# Shaping a minibinder for a probable Fe(2+)-trafficking protein

The target is a probable Fe(2+)-trafficking protein from Betaproteobacteria.

Target sequence: MGKMINCIKLGVESEGLDFPPVPGELGQKILDNVSKEAWQAWLKQQTMIINENRLNLSEEAARKYLRQQMEYYFFAGK

Starting binder sequence: MSLSDDIDAILQILAQNEYFEDYAEYVESIRRNGASDDDEEILLELLAQLATQSREARELYRRFERRRRRR

Predicted complex (target, then binder):
């Protein structure tokens, strides 16, 4: 069960993740600042991005683009 | 467990999670063609995301990471 955190995306205190979804410092930043609810919303958004842009996940460029979109989704203007 | 066994386990976990369906085709391609070092790193990153959804994936992440460190 995740600890309560101030979710940067939702703007309210909410339950966070209990495992970092990305290795390293970015994963810790998400663990500290992104709620479970916001993470689930991102997963849905990620699926839409992949399908709308017909991304091929075997391609490094596609994976890099998704990482950039994730960072923008949670941290743009922050 | 072997890398092949880990890839099969990843595919099983992906089938249980609606948000990761798009990764299944990529992982199946790795199973058919073999995994490069880059593919293994990508699989570890995928496992980290799956570990937010599955205790089974969390255990597999730790086992996969441990194997890579020994190389």

All structures and binding effects here come from computation, not from measurement.

## Design 1

In which direction does Q53->Y + R58->Y push binding?

Sharply downward in the prediction, so the starting binder remains the working design. Binder Q53, on helix 3, hydrogen-bonds to target Q40, while R58, on helix 4, forms a salt bridge with target D18 and leans on target F19. The variant cannot be placed reliably on the target. Tyrosine cannot supply arginine's charge and is bulkier than glutamine, so either replacement could be responsible.

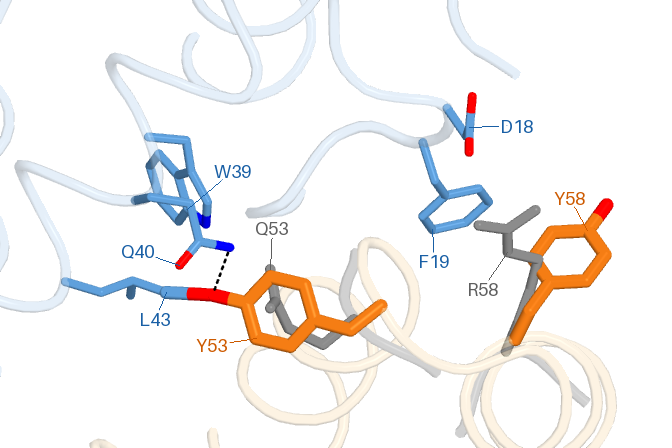
Q53->Y + R58->Y, with old side chains gray, new ones orange, and target residues including D18, F19 and Q40 blue. Throughout, dashed lines are the polar contacts of just the one model drawn; the discussion ignores those that don't recur across predictions.

## Design 2

Does E25->A improve complementarity with the target?

No, predicted binding is about the same, and the replacement is not kept. Neither glutamate nor alanine at this helix 2 position makes lasting contact with the target, which probably explains why removing the charge matters little.

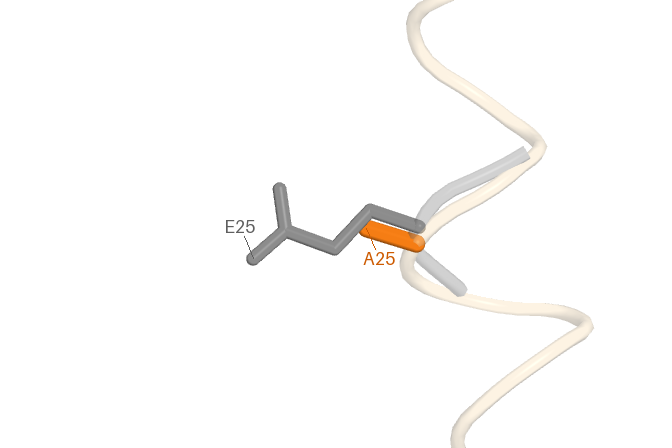
E25->A, with no target residue near enough to be drawn.

## Design 3

Is Y19->R + D22->G affinity-enhancing, affinity-reducing or neutral?

Affinity-reducing, as modelled, so the working design stands. Binder Y19, in a loop, rests against target L43 and K44 and has a backbone hydrogen bond to target T47. Arginine preserves these and adds a hydrogen bond to target Q40. On helix 2, glycine gives up D22's contact with target I50. That loss, glycine's tendency to loosen helices, or a positive charge near target K44 may outweigh the new bond.

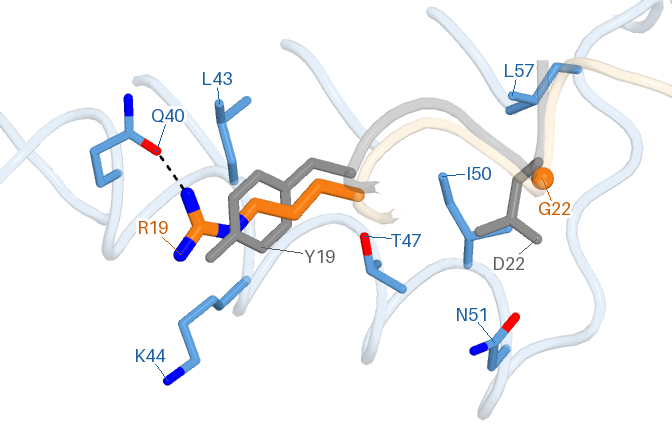
Y19->R + D22->G beside target Q40, L43, K44, T47 and I50.

## Design 4

What consequence does A51->I + R62->N have for binding?

Predicted binding becomes far weaker, and both replacements are dropped. Binder A51, on helix 3, sits against target F19, which R62 on helix 4 only grazes. No dependable bound arrangement emerges for the variant. Branched isoleucine may be too large for the space beside that ring, though its effect cannot be separated from the asparagine's.

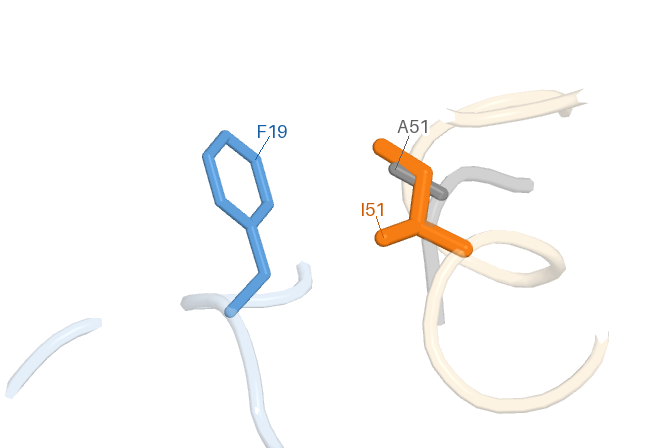
A51->I beside target F19.

## Design 5

Is it true, as a colleague thinks, that Q53->A + Y61->F binds more poorly than the working design?

Yes, the prediction agrees, and the pair is set aside. Alanine cannot make binder Q53's hydrogen bond to target Q40. On helix 4, phenylalanine lies against target F19 as Y61 does. The missing bond is the likelier cause, but losing the tyrosine hydroxyl could also contribute.

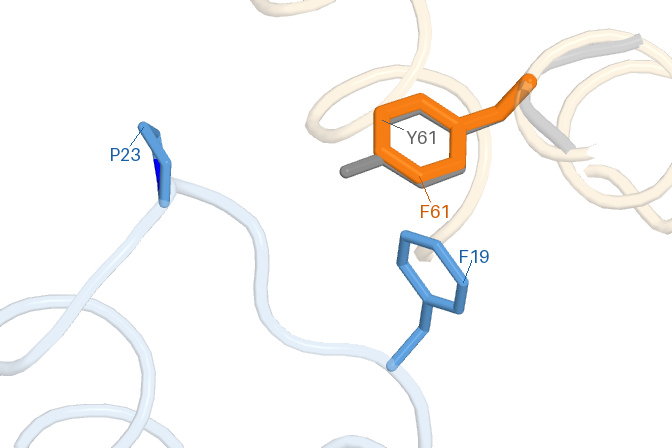
Y61->F with target F19 and P23.

## Design 6

Which way does F20->W + Q49->I move binding?

Downward, as computed, so neither is adopted. In the binder's loop, tryptophan keeps F20's contact with target L43. On helix 3, isoleucine keeps Q49's contact with target W39 and also reaches target P21. Elsewhere, binder Y23 gains a hydrogen bond to target Q46 and binder Q53 meets target L43, while binder E45 leaves target P23. These mostly added contacts do not explain the decline.

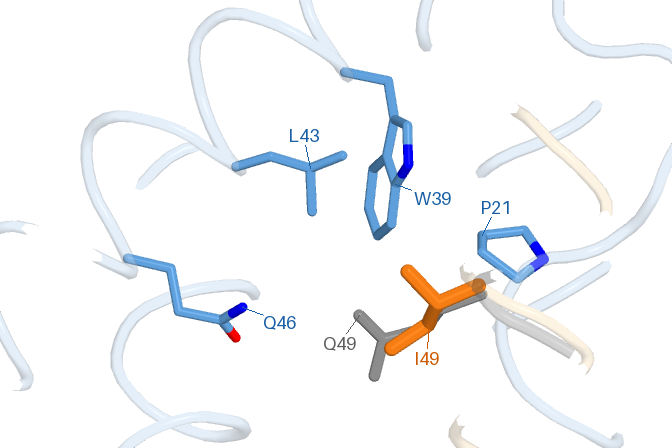
Q49->I among target P21, W39, L43 and Q46.

## Design 7

Does E45->H + A51->G give a better fit to the target?

Yes, predicted binding improves, and both helix 3 replacements enter the working design. Histidine stays against target P23 and trades E45's salt bridge with target R67 for a hydrogen bond. Glycine only brushes target F19, where alanine makes fuller contact.

Binder A48 now also meets target V22 and P23, and binder Q49 forms a backbone-to-backbone hydrogen bond with target P21. Removing a methyl group may let the helix settle closer to this proline-rich loop, but the gain belongs to the pair.

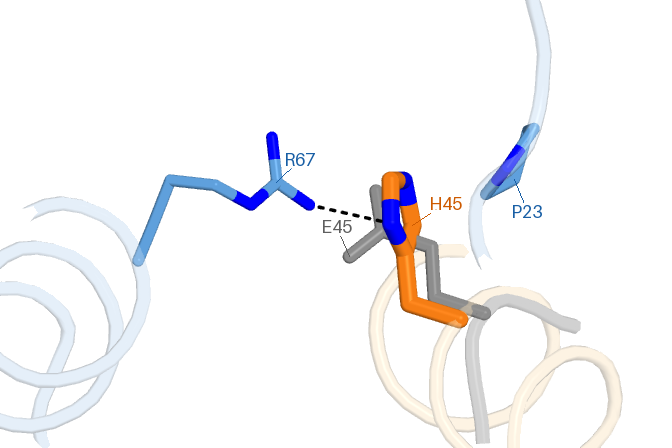
E45->H with target P23 and R67.

## Design 8

Would you class Y19->Q + D22->Y as affinity-enhancing, affinity-reducing or neutral?

Roughly neutral in the prediction, so the working design is unchanged. Glutamine only skims target Q40, L43 and T47, giving up Y19's closer contacts with target L43 and K44. Tyrosine at binder position 22 keeps target I50 and extends to L57. Binder Q49 loses its backbone bond to target P21, and binder T52 loses its hydrogen bond and packing with target W39. Gains and losses may cancel.

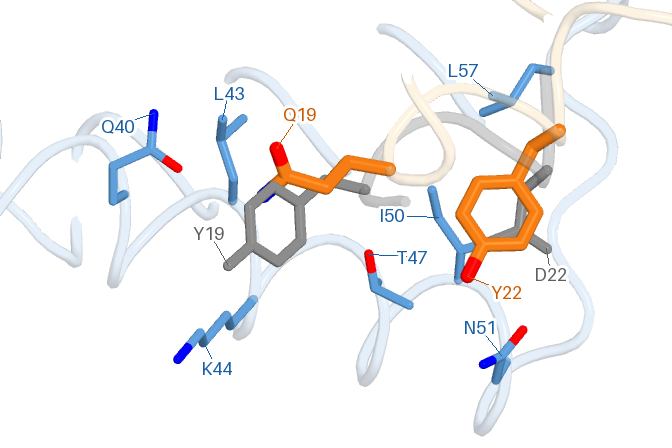
Y19->Q + D22->Y near target Q40, L43, T47, I50 and L57.

## Design 9

What does R69->A do to binding?

Essentially nothing, as modelled, and R69 is retained. Neither side chain at this helix 4 position steadily engages the target, so the interface appears to have little use for the charge.

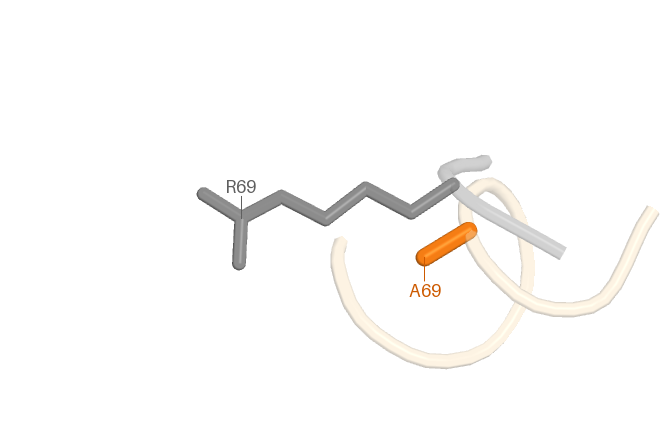
R69->A, with no target residue within drawing range.

## Design 10

A colleague thinks D22->A + Y26->F binds more poorly than the working design; is that so?

No, it is predicted to bind more strongly and becomes the working design. On helix 2, alanine still touches target I50, and phenylalanine keeps tyrosine's contacts with target L57 and S58. The gain comes despite losing hydrogen bonds from binder Y19 to target T47 and from binder Q49 to target Q46.

Shedding a charge and a hydroxyl plausibly suits this largely nonpolar patch, and alanine favors a helix more than aspartate or glycine does. Neither replacement is tested alone.

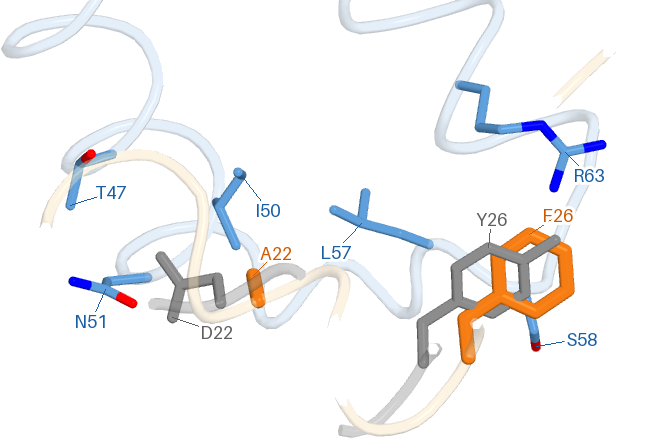
D22->A + Y26->F near target I50, L57 and S58.

## Design 11

In which direction does Y19->D + A48->G shift binding?

Steeply downward in the prediction, and the pair is discarded. Aspartate keeps Y19's contact with target L43, forms a salt bridge with target K44 and restores the backbone bond to target T47. Binder Q49 also gains contacts with target W39 and Q46.

However, binder A48 on helix 3 nestles against target P21, V22 and P23, whereas glycine merely grazes target F19, P20 and P21. Losing that snug fit may be costly, as may losing the aromatic ring at binder position 19.

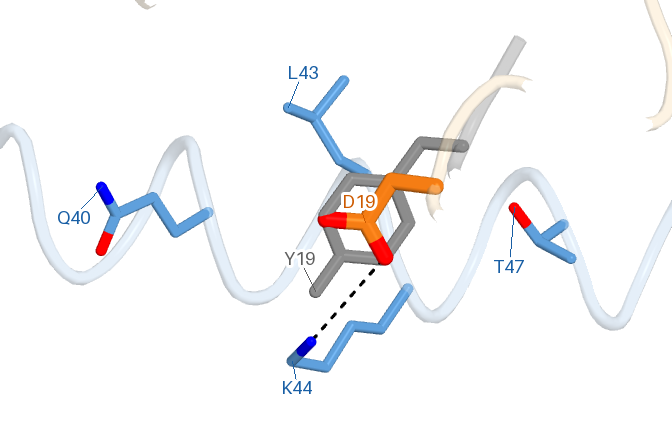
Y19->D with target Q40, L43, K44 and T47.

## Design 12

Does G51->Q improve complementarity at the interface?

No, computed binding worsens greatly, so glycine stays. Glutamine presses on target F19, which glycine scarcely reaches, and hydrogen-bonds to the backbone of target P20. Binder Y19 regains its bond to target T47, and binder Q49 meets target W39.

Yet binder A48 loses target P21, binder R58 loses its salt bridge with target D18, and binder Y61 loses target F19. The longer side chain seems to wedge its neighbors away from the target's loop.

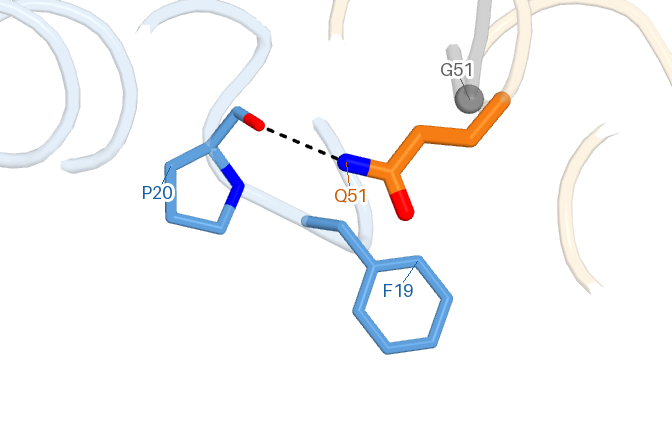
G51->Q beside target F19 and P20.

## Design 13

Does F20->M + T52->F count as affinity-enhancing, affinity-reducing or neutral?

Strongly affinity-reducing, by prediction, and it is not carried forward. Binder F20 touches target L43, while T52 on helix 3 fits among target L17, P21 and W39 and hydrogen-bonds to that tryptophan. The variant's position on the target is uncertain. Phenylalanine lacks threonine's hydroxyl and probably overfills the site, although methionine may share the blame.

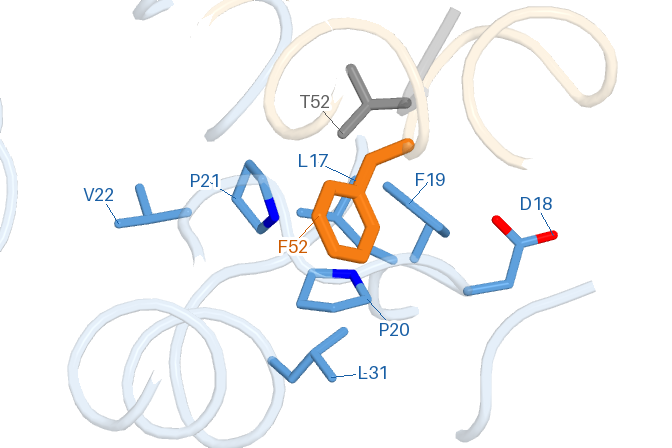
T52->F, with the variant overlaid on the earlier design's pose, near target L17, F19 and P21.

## Design 14

What consequence does G51->D + T52->F have for binding?

Binding is expected to become far weaker, so the working design stands. No trustworthy complex emerges from which to read new contacts. Aspartate brings bulk and charge where glycine lightly meets target F19, and phenylalanine removes the hydroxyl that bonds to target W39. Either could unseat helix 3.

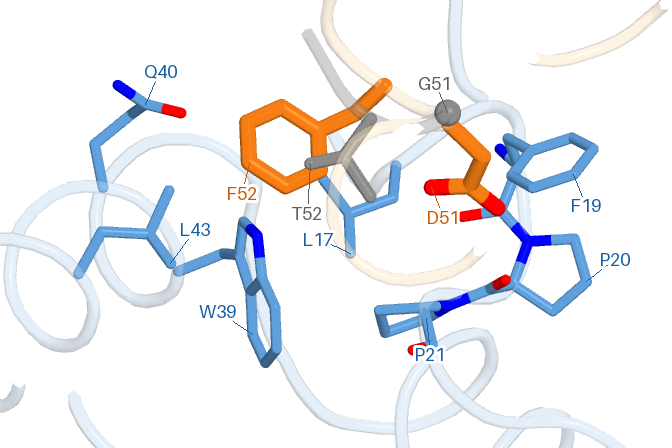
G51->D + T52->F, overlaid on the earlier design's pose, with target L17, F19, P21 and W39.

## Design 15

Is a colleague justified in thinking that T52->M binds more poorly than the working design?

Yes, predicted binding is far poorer, and threonine stays. Methionine keeps only target L17, giving up target P21 and W39 along with the hydrogen bond. Farther off, binder F26 parts from target S58, binder Q53 from target Q40, and binder R58 from target D18. This lone replacement suggests that a compact, hydrogen-bonding side chain here helps seat the wider interface, which also fits both phenylalanine variants.

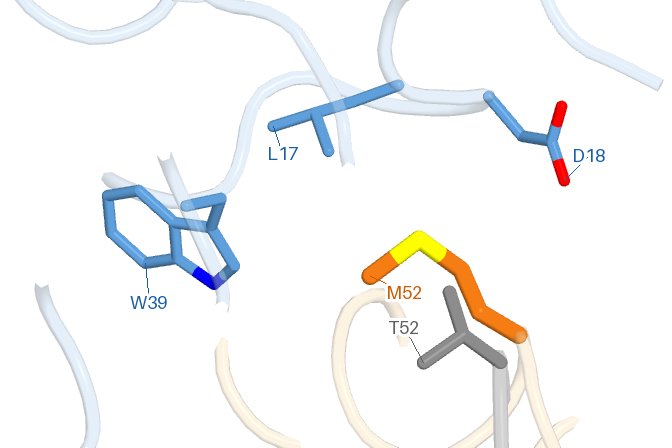
T52->M, with the old binder overlaid on the new pose, near target L17, D18 and W39.

## Design 16

Which way does Y23->W push binding?

Upward, as modelled, and tryptophan joins the working design. Binder Y23, on helix 2, lies against target L57. Tryptophan holds that contact and also reaches target R63. Its broader ring can lie along an arginine side chain while still covering a leucine, a likely source of the gain.

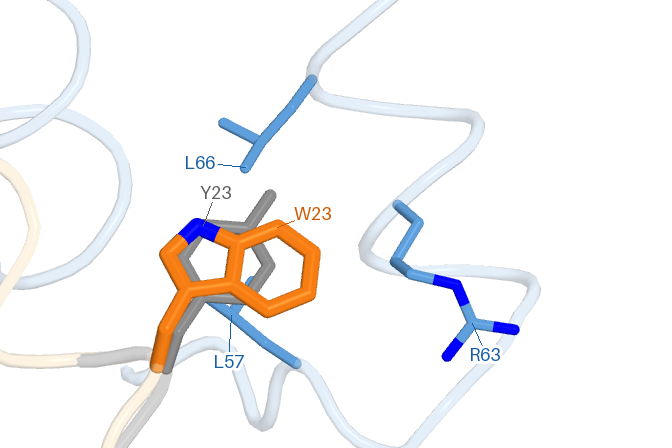
Y23->W with target L57, R63 and L66.

## Design 17

Does Q12->R + Y19->L improve the match to the target?

No, predicted binding is comparable, and neither is kept. Binder position 12, on helix 1, has no persistent target contact with either side chain. Leucine preserves Y19's contacts with target L43 and K44 and recovers the backbone bond to target T47, while binder Q49 bonds to target Q46 again. Leucine apparently offers enough nonpolar surface to stand in for the ring, and the added bonds bring no evident benefit.

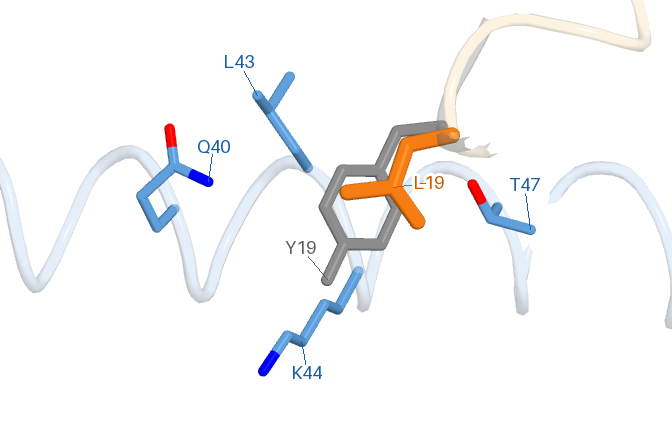
Y19->L with target Q40, L43, K44 and T47.

## What the target asks of a binder

The best overall is design 16, which carries D22->A + Y23->W + Y26->F + E45->H + A51->G. It is predicted to bind far better than the starting binder, and its interface is modelled with confidence.

Final binder sequence: MSLSDDIDAILQILAQNEYFEAWAEFVESIRRNGASDDDEEILLHLLAQLGTQSREARELYRRFERRRRRR

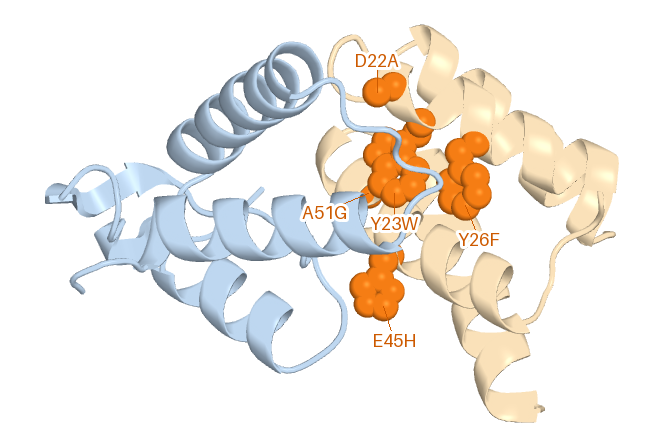
The whole final complex, with the target pale blue, the binder pale orange, and side chains that differ from the start as orange spheres.

Against the target's loop from L17 to P23, the predictions favor small side chains on binder helix 3: A48, G51 and T52, whose hydroxyl can bond to target W39. Around them, binder H45 meets target P23, the backbone of binder Q49 bonds to target P21, and binder Q53 offers a polar partner to target Q40. On helix 4, they favor keeping positive R58 beside target D18 and aromatic Y61 against target F19.

On binder helix 2, the predictions favor nonpolar surface: A22 at target I50, broad W23 across target L57 and R63, and F26 at target L57 and S58. Binder Y19 and F20 cover target L43, and leucine appears acceptable at position 19.

The predictions argue against bulk at binder positions 51 and 52. Paired replacements also suggest avoiding glycine at 22 or 48 and the loss of polar contacts at 53 and 58. Replacements away from the interface, at 12, 25 and 69, show little effect, and an added hydrogen bond is no assurance of better predicted binding when nearby packing is lost.